Nanobody variants against a Bacteroidota acyltransferase

A tryptophan on a loop sat at the centre of the site on this Bacteroidota acyltransferase, with several isoleucines nearby and charged side chains toward the edges. All structures and binding effects described here were computed, not measured.

Target sequence: MMINVTPIKRFHVGNHGIIEEHSVVNNGVGDILVRDNSLIGLRNTIIEPITIGNNAIIAQNVAFSGLNRNYENINCSIQKKDVSTAPTKIKDECWIGTKAVITTGLTVGKHSIIAAESVVTKDIPNYCIAAGNPASIIKKQNGNTKRWEKI

Starting nanobody: EVQLVESGGGLVQPGGSLRLSCAASGRTIIIMAMAWYRQAPGKGRELVAGIIFTTYIEYADSVKGRFTISRDNAKNTLYLQMNSLRPEDTAVYYCAAIDALIGVWNLDDEKSYTYWGQGTLVTVSS

Co-folded model of the target and the binder:
Amino acid sequence: MMINVTPIKRFHVGNHGIIEEHSVVNNGVGDILVRDNSLIGLRNTIIEPITIGNNAIIAQNVAFSGLNRNYENINCSIQKKDVSTAPTKIKDECWIGTKAVITTGLTVGKHSIIAAESVVTKDIPNYCIAAGNPASIIKKQNGNTKRWEKI
Amino acid sequence: EVQLVESGGGLVQPGGSLRLSCAASGRTIIIMAMAWYRQAPGKGRELVAGIIFTTYIEYADSVKGRFTISRDNAKNTLYLQMNSLRPEDTAVYYCAAIDALIGVWNLDDEKSYTYWGQGTLVTVSS
């Protein structure tokens, strides 16, 4: 397995972490930190600062992009804010589905699943399944029964 | 190449219990979404239970409260504990999986799973 990485700032992959081939890692603005046992599939695009927790799975062709930043920059160039400086956070034990798009600065809470081809434009709570474009929560884990319930 | 081998099926009386095992090889089950399906005679294949990682677990309504899906990452094995068995639970039970890194998985059922075992027969009869 060959991994091509062009580190600009800090780039760290924890123990047993894997980043598969043809993924693009390019961040002029911040660190990319991947914790233990996390797997990043083929052809992922990581162009913004991000932290990925333990035991997370990023499927193939996922984009972590400044889509939100680009839109805001076009419309609000006079009022610059620190919106784009916050890292995207993928917490522990998440599964990000194939071809999903996660806009910059969001948090996907622990034990949450992003369905394939979803476009996530808002924070996702812990223990949720989100789907769609734009993504919405379609299931949550009941804290008492530990079962997943449709919303 | 991922292979799934089921075991633990057999004949059991109504109200009895069985535990099915699905031994996986070729890939760690940690990076797989996995499920148990069953096919009763003359019927299509239906979901029994599914598991993603350690936290997303879903059951068919007909088995909720009676069946428990679990896995042992160290043994690379998926389990189905079946309690309070009924004659209508009689079926061939299949283990199914998809590799989270390279497969296309979505919330749709059967067609999203790439790997299937050969099945193990469970018969619930007096």

Residues were numbered sequentially along each chain, not by an antibody scheme. In the starting model, that tryptophan, target W95, was surrounded by binder A33 from CDR1, I52 and F53 from CDR2, and A100 and W105 from CDR3. Each variant was built from the best design so far, called the reference, and compared with it.

Variant 1. V to N at position 104, in CDR3, greatly improved predicted binding. The valine had made no consistent contact, whereas the asparagine hydrogen-bonded to the backbone of target A116, suggesting that its amide gave the loop an anchor that a hydrocarbon could not. Binder L101 and I102 also gained contacts with target A59 and Q60, respectively, although the losses included a salt bridge from binder E58 to target K139. This variant became the reference.

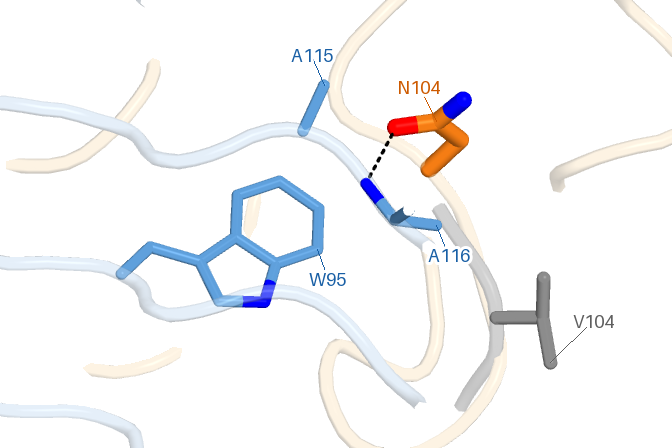
V to N at position 104, with the old side chain in gray, the new one in orange, and target W95, A115 and A116 in blue. In every panel, a dashed line is a polar contact in that particular model; the description keeps to bonds found in a majority of the models.

Variant 2. T to S at position 55 in CDR2, together with L to E at position 101 in CDR3, gave a better predicted binder. The serine kept the threonine's hydrogen bonds to target H111 and W148, the latter through its backbone. The glutamate lay against target L39 and Q60 as the leucine had, gave up contact with A59 and added a hydrogen bond to the backbone of L42. That bond may have offset the like charge of nearby target E20, but neither mutation was tested alone. Both were carried forward.

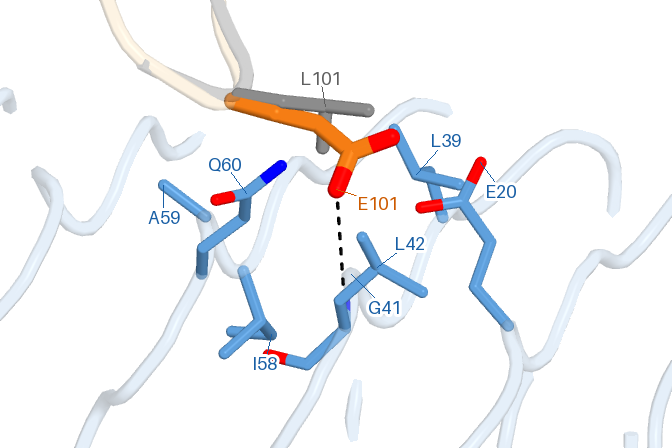
L to E at position 101, with target E20, L39, L42 and Q60.

Variant 3. With I to V at position 29, in CDR1, the design outperformed the reference in silico. The isoleucine had no stable contact, and the valine only grazed target I18 and I57, so the benefit was probably indirect. Binder R27 gained a salt bridge with target E20 and binder M32 settled against target I57, while binder I31 lost its contacts with target L39 and I57, consistent with a shift in CDR1. The valine was kept in the new reference.

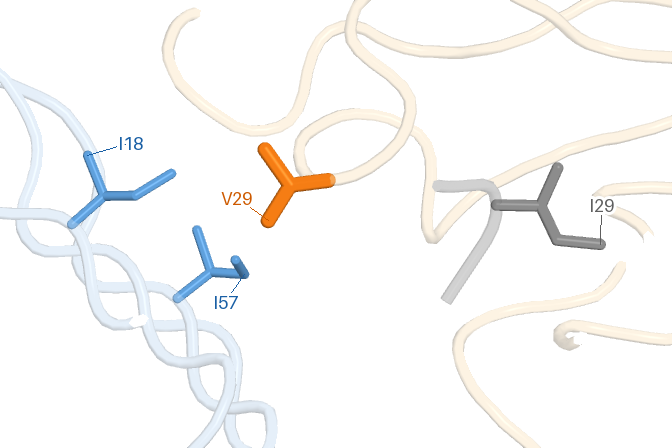
I to V at position 29, with target I18 and I57.

Variant 4. V to D at position 29 and N to Y at position 104 were together predicted to be highly damaging. The complex could not be modelled reliably, leaving the new contacts unknown. The tyrosine replaced the amide bonded to target A116 with a bulky ring, and the aspartate put a charge where valine had bordered the hydrophobic target residues I18 and I57. Either could have been responsible, and neither was kept.

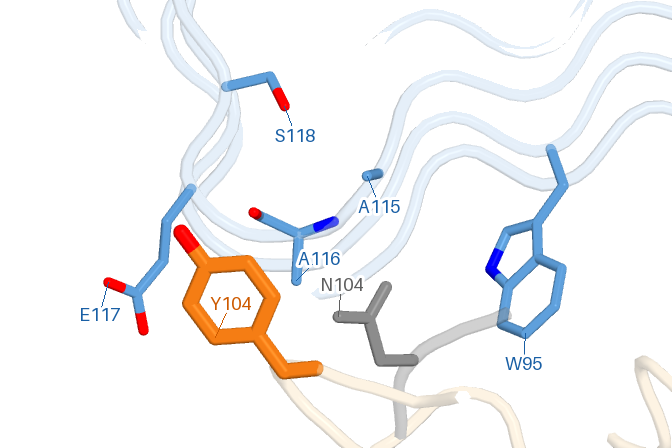
N to Y at position 104, with target W95, A115, A116 and E117.

Variant 5. Combining S to T at position 55 with A to R at position 100, in CDR3, sharply reduced predicted binding. No dependable binding geometry emerged. Threonine had already been accommodated at position 55 in earlier designs, which made the arginine the likelier cause. The alanine had rested against target W95 and hydrogen-bonded to it through the backbone, in a largely nonpolar spot that probably suited a long, charged side chain poorly. The reference stood.

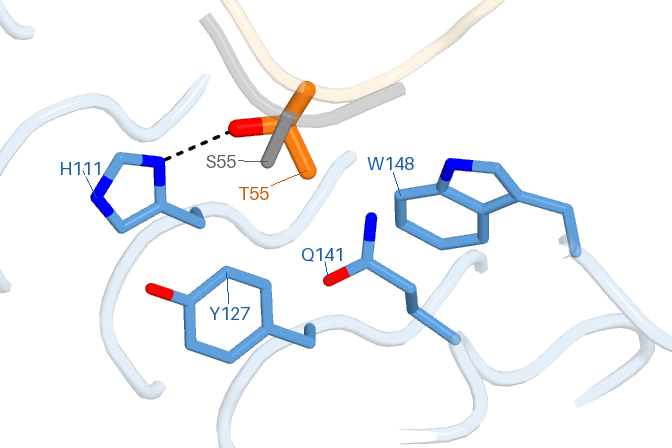
S to T at position 55, with target H111, Y127, Q141 and W148.

Variant 6. T to S at position 54, in CDR2, left predicted binding essentially unchanged. Both residues hydrogen-bonded to target E93, suggesting that the hydroxyl did the work and the threonine's methyl added little. The reference kept its threonine.

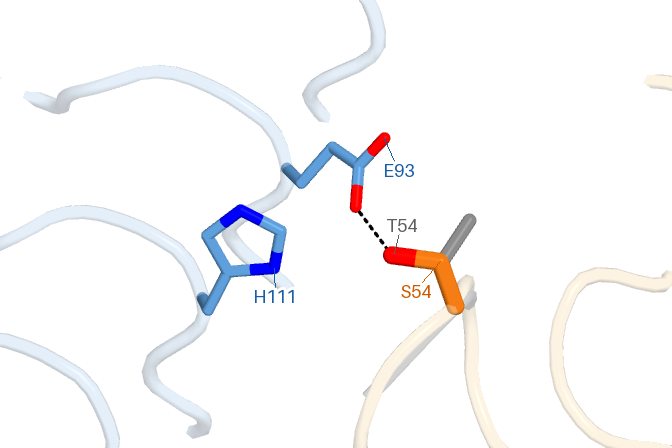
T to S at position 54, with target E93 and H111.

Variant 7. A design with F to Y at position 53 and A to Y at position 100 was predicted to bind far worse. It could not be placed on the target with any certainty. In the reference, binder F53 had lain across target E93, C94 and W95, with binder A100 also against that tryptophan. An added hydroxyl at the first position or a much larger side chain at the second might have disrupted this arrangement. Both mutations were dropped.

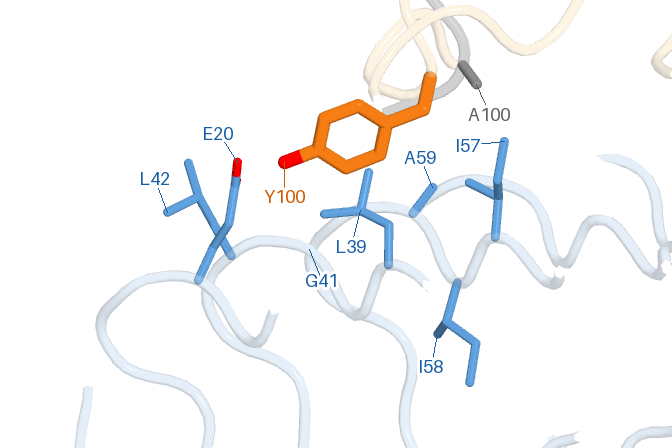
A to Y at position 100, with target L39, L42, I57 and A59.

Variant 8. M to F at position 32 in CDR1, paired with Y to L at position 56 in CDR2, produced a much poorer predicted binder. Its interface was too uncertain to interpret. The flexible methionine had touched target I57, while the tyrosine had fitted against target I129, K139 and W148 and hydrogen-bonded to the lysine. Leucine offered neither ring nor hydroxyl, and the stiffer phenylalanine may also have fitted badly. Neither was carried forward.

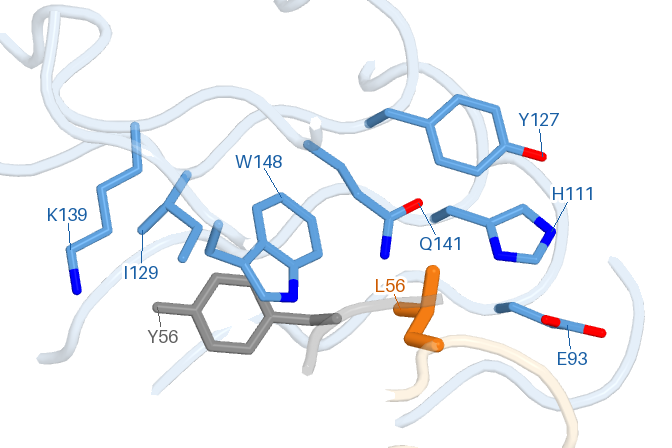
Y to L at position 56, with target I129, K139 and W148.

Variant 9. After W to L at position 105, in CDR3, the design underperformed in silico by a wide margin. The binder's tryptophan had spanned target W95, I113, A115, I129, I138 and K139, and with leucine there was no well-defined complex. The smaller side chain probably could not cover this broad, mostly hydrophobic surface as the flat indole had. The tryptophan stayed.

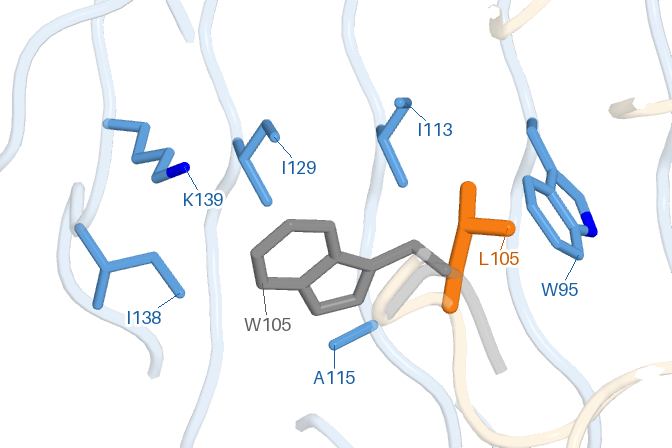
W to L at position 105, with target W95, I113, A115, I129, I138 and K139.

Variant 10. T to H at position 54 was predicted to be severely damaging. No trustworthy model showed where the histidine went. Since threonine and serine had both bonded to target E93, the position appeared to favor a small hydroxyl side chain, and an imidazole ring may have been too large to take over that role. The mutation was discarded.

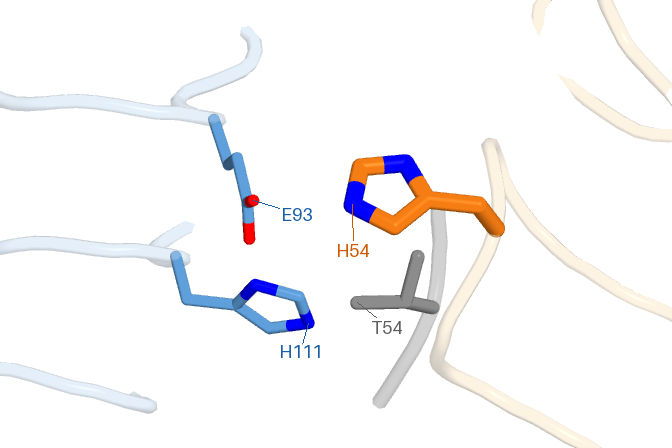
T to H at position 54, with target E93 and H111.

Variant 11. F to V at position 53 reduced predicted binding substantially. Where the ring had covered target E93, C94 and W95, the valine only brushed E93. Despite some new packing nearby, the hydrogen bonds from binder T54 to target E93 and from binder S55 to target H111 disappeared, as did the contact between binder A33 and target W95. The phenylalanine therefore seemed to position its neighbors as well as supply contact surface, and it was retained.

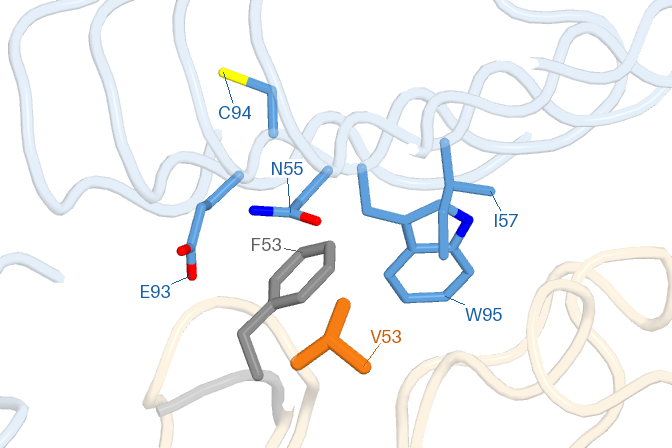
F to V at position 53, with target I57, E93, C94 and W95.

Variant 12. The adjacent CDR3 mutations E to L at position 101 and I to D at position 102 made a far poorer predicted binder. How it would sit on the target remained unresolved. Leucine at position 101 had fitted against target L39 and Q60 in earlier designs, so suspicion fell mainly on the aspartate. The isoleucine had only skimmed target Q60 and T98, making the new charge a more plausible cost than lost packing. The reference did not change.

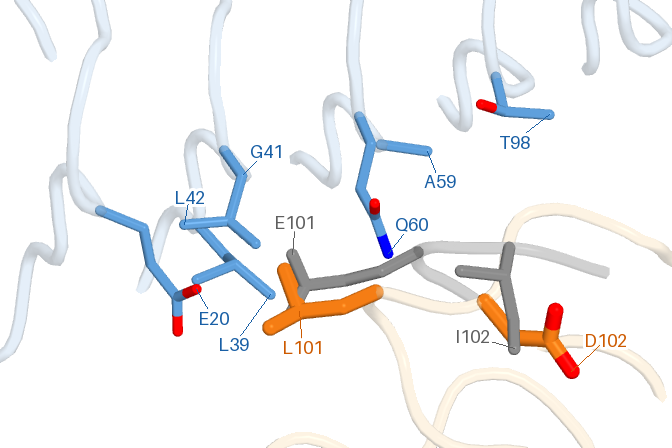
E to L at position 101 and I to D at position 102, with target E20, L39, Q60 and T98.

Variant 13. With G to A at position 103, in CDR3, the nanobody was predicted to bind much worse. The glycine's faint contact with target W95 did not explain this, and the variant gave no reliable structure. The loop may have needed a backbone conformation that favored glycine, or lacked room for even a methyl group. Glycine was kept.

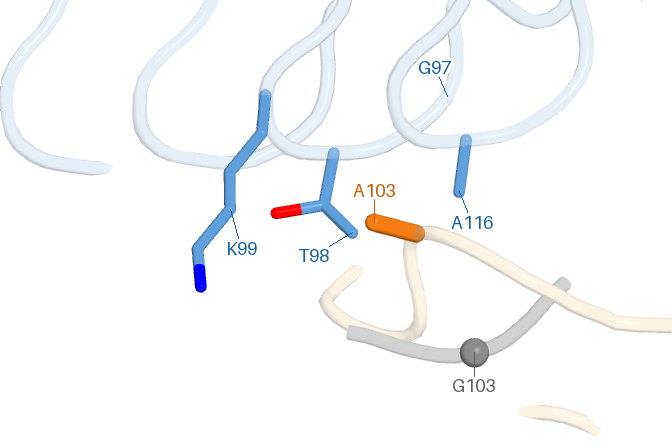
G to A at position 103, with target G97, T98, K99 and A116.

Variant 14. Y to F at position 56 caused a large reduction in predicted binding. The ring still lay against target I129, K139 and W148, but the hydrogen bond to K139 was gone. Binder N104 also lost its packing against target A116, and binder K64 came near the like charge of target R147. Because the mutation removed only a hydroxyl, that group appeared important beyond the ring's own contribution. The tyrosine remained.

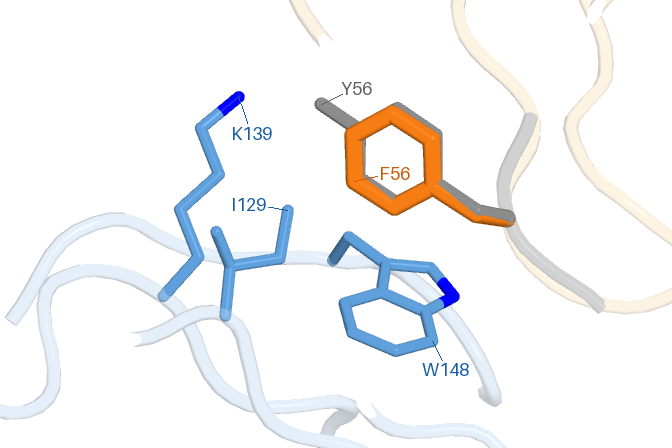
Y to F at position 56, with target I129, K139 and W148.

Variant 15. I to L at position 102 was predicted to be tolerated, with no clear gain. The leucine made fuller contact with target Q60 than the isoleucine had, while binder N104 lost packing against target A116 and binder K64 approached target R147. These changes may have cancelled out or simply mattered little. The reference kept isoleucine.

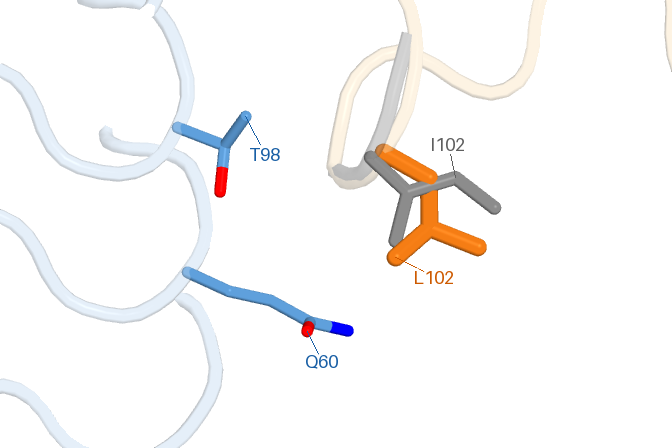
I to L at position 102, with target Q60 and T98.

Variant 16. A to I at position 100 roughly matched the reference in silico. The isoleucine preserved the packing and backbone hydrogen bond with target W95 and also reached target I57, but binder M32 lost its own contact with I57. One hydrophobic contact had apparently replaced another, and the position evidently had room for more than a methyl group. The mutation was not adopted.

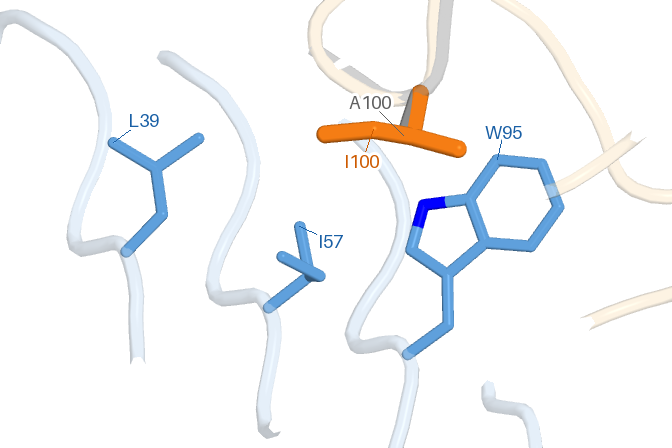
A to I at position 100, with target L39, I57 and W95.

The best design overall was variant 3, which was predicted to bind far better than the start. It carried I to V at position 29, T to S at position 55, L to E at position 101 and V to N at position 104.

Final nanobody: EVQLVESGGGLVQPGGSLRLSCAASGRTVIIMAMAWYRQAPGKGRELVAGIIFTSYIEYADSVKGRFTISRDNAKNTLYLQMNSLRPEDTAVYYCAAIDAEIGNWNLDDEKSYTYWGQGTLVTVSS

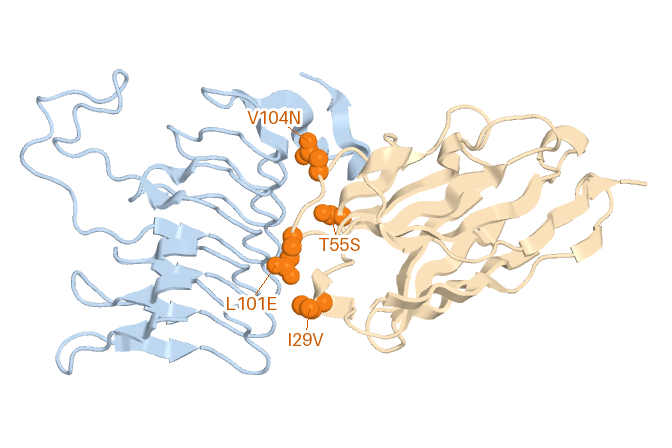
The whole final complex, with the target in pale blue, the binder in pale orange and the side chains that differ from the start as orange spheres.

The predictions favored a binder that enclosed target W95 in hydrophobic side chains. Binder F53 and W105 carried much of this core, supported by A33, I52 and A100, and the smaller aliphatic replacements tried for the two rings were very costly. Around the core, the models preferred well-placed polar groups: a tyrosine at position 56 with its hydroxyl on target K139, an asparagine at 104 for the backbone of target A116, and serine or threonine at 54 and 55 for target E93 and H111.

There was some predicted latitude among aliphatic residues, with alanine or isoleucine accepted at position 100 and isoleucine or leucine at 102, while valine was preferred to isoleucine at 29. The predictions argued against histidine at 54, phenylalanine at 56 and even alanine in place of glycine at 103. Aspartate at 29 or 102, arginine or tyrosine at 100 and tyrosine at 104 also looked worth avoiding, though each was tested only alongside another mutation.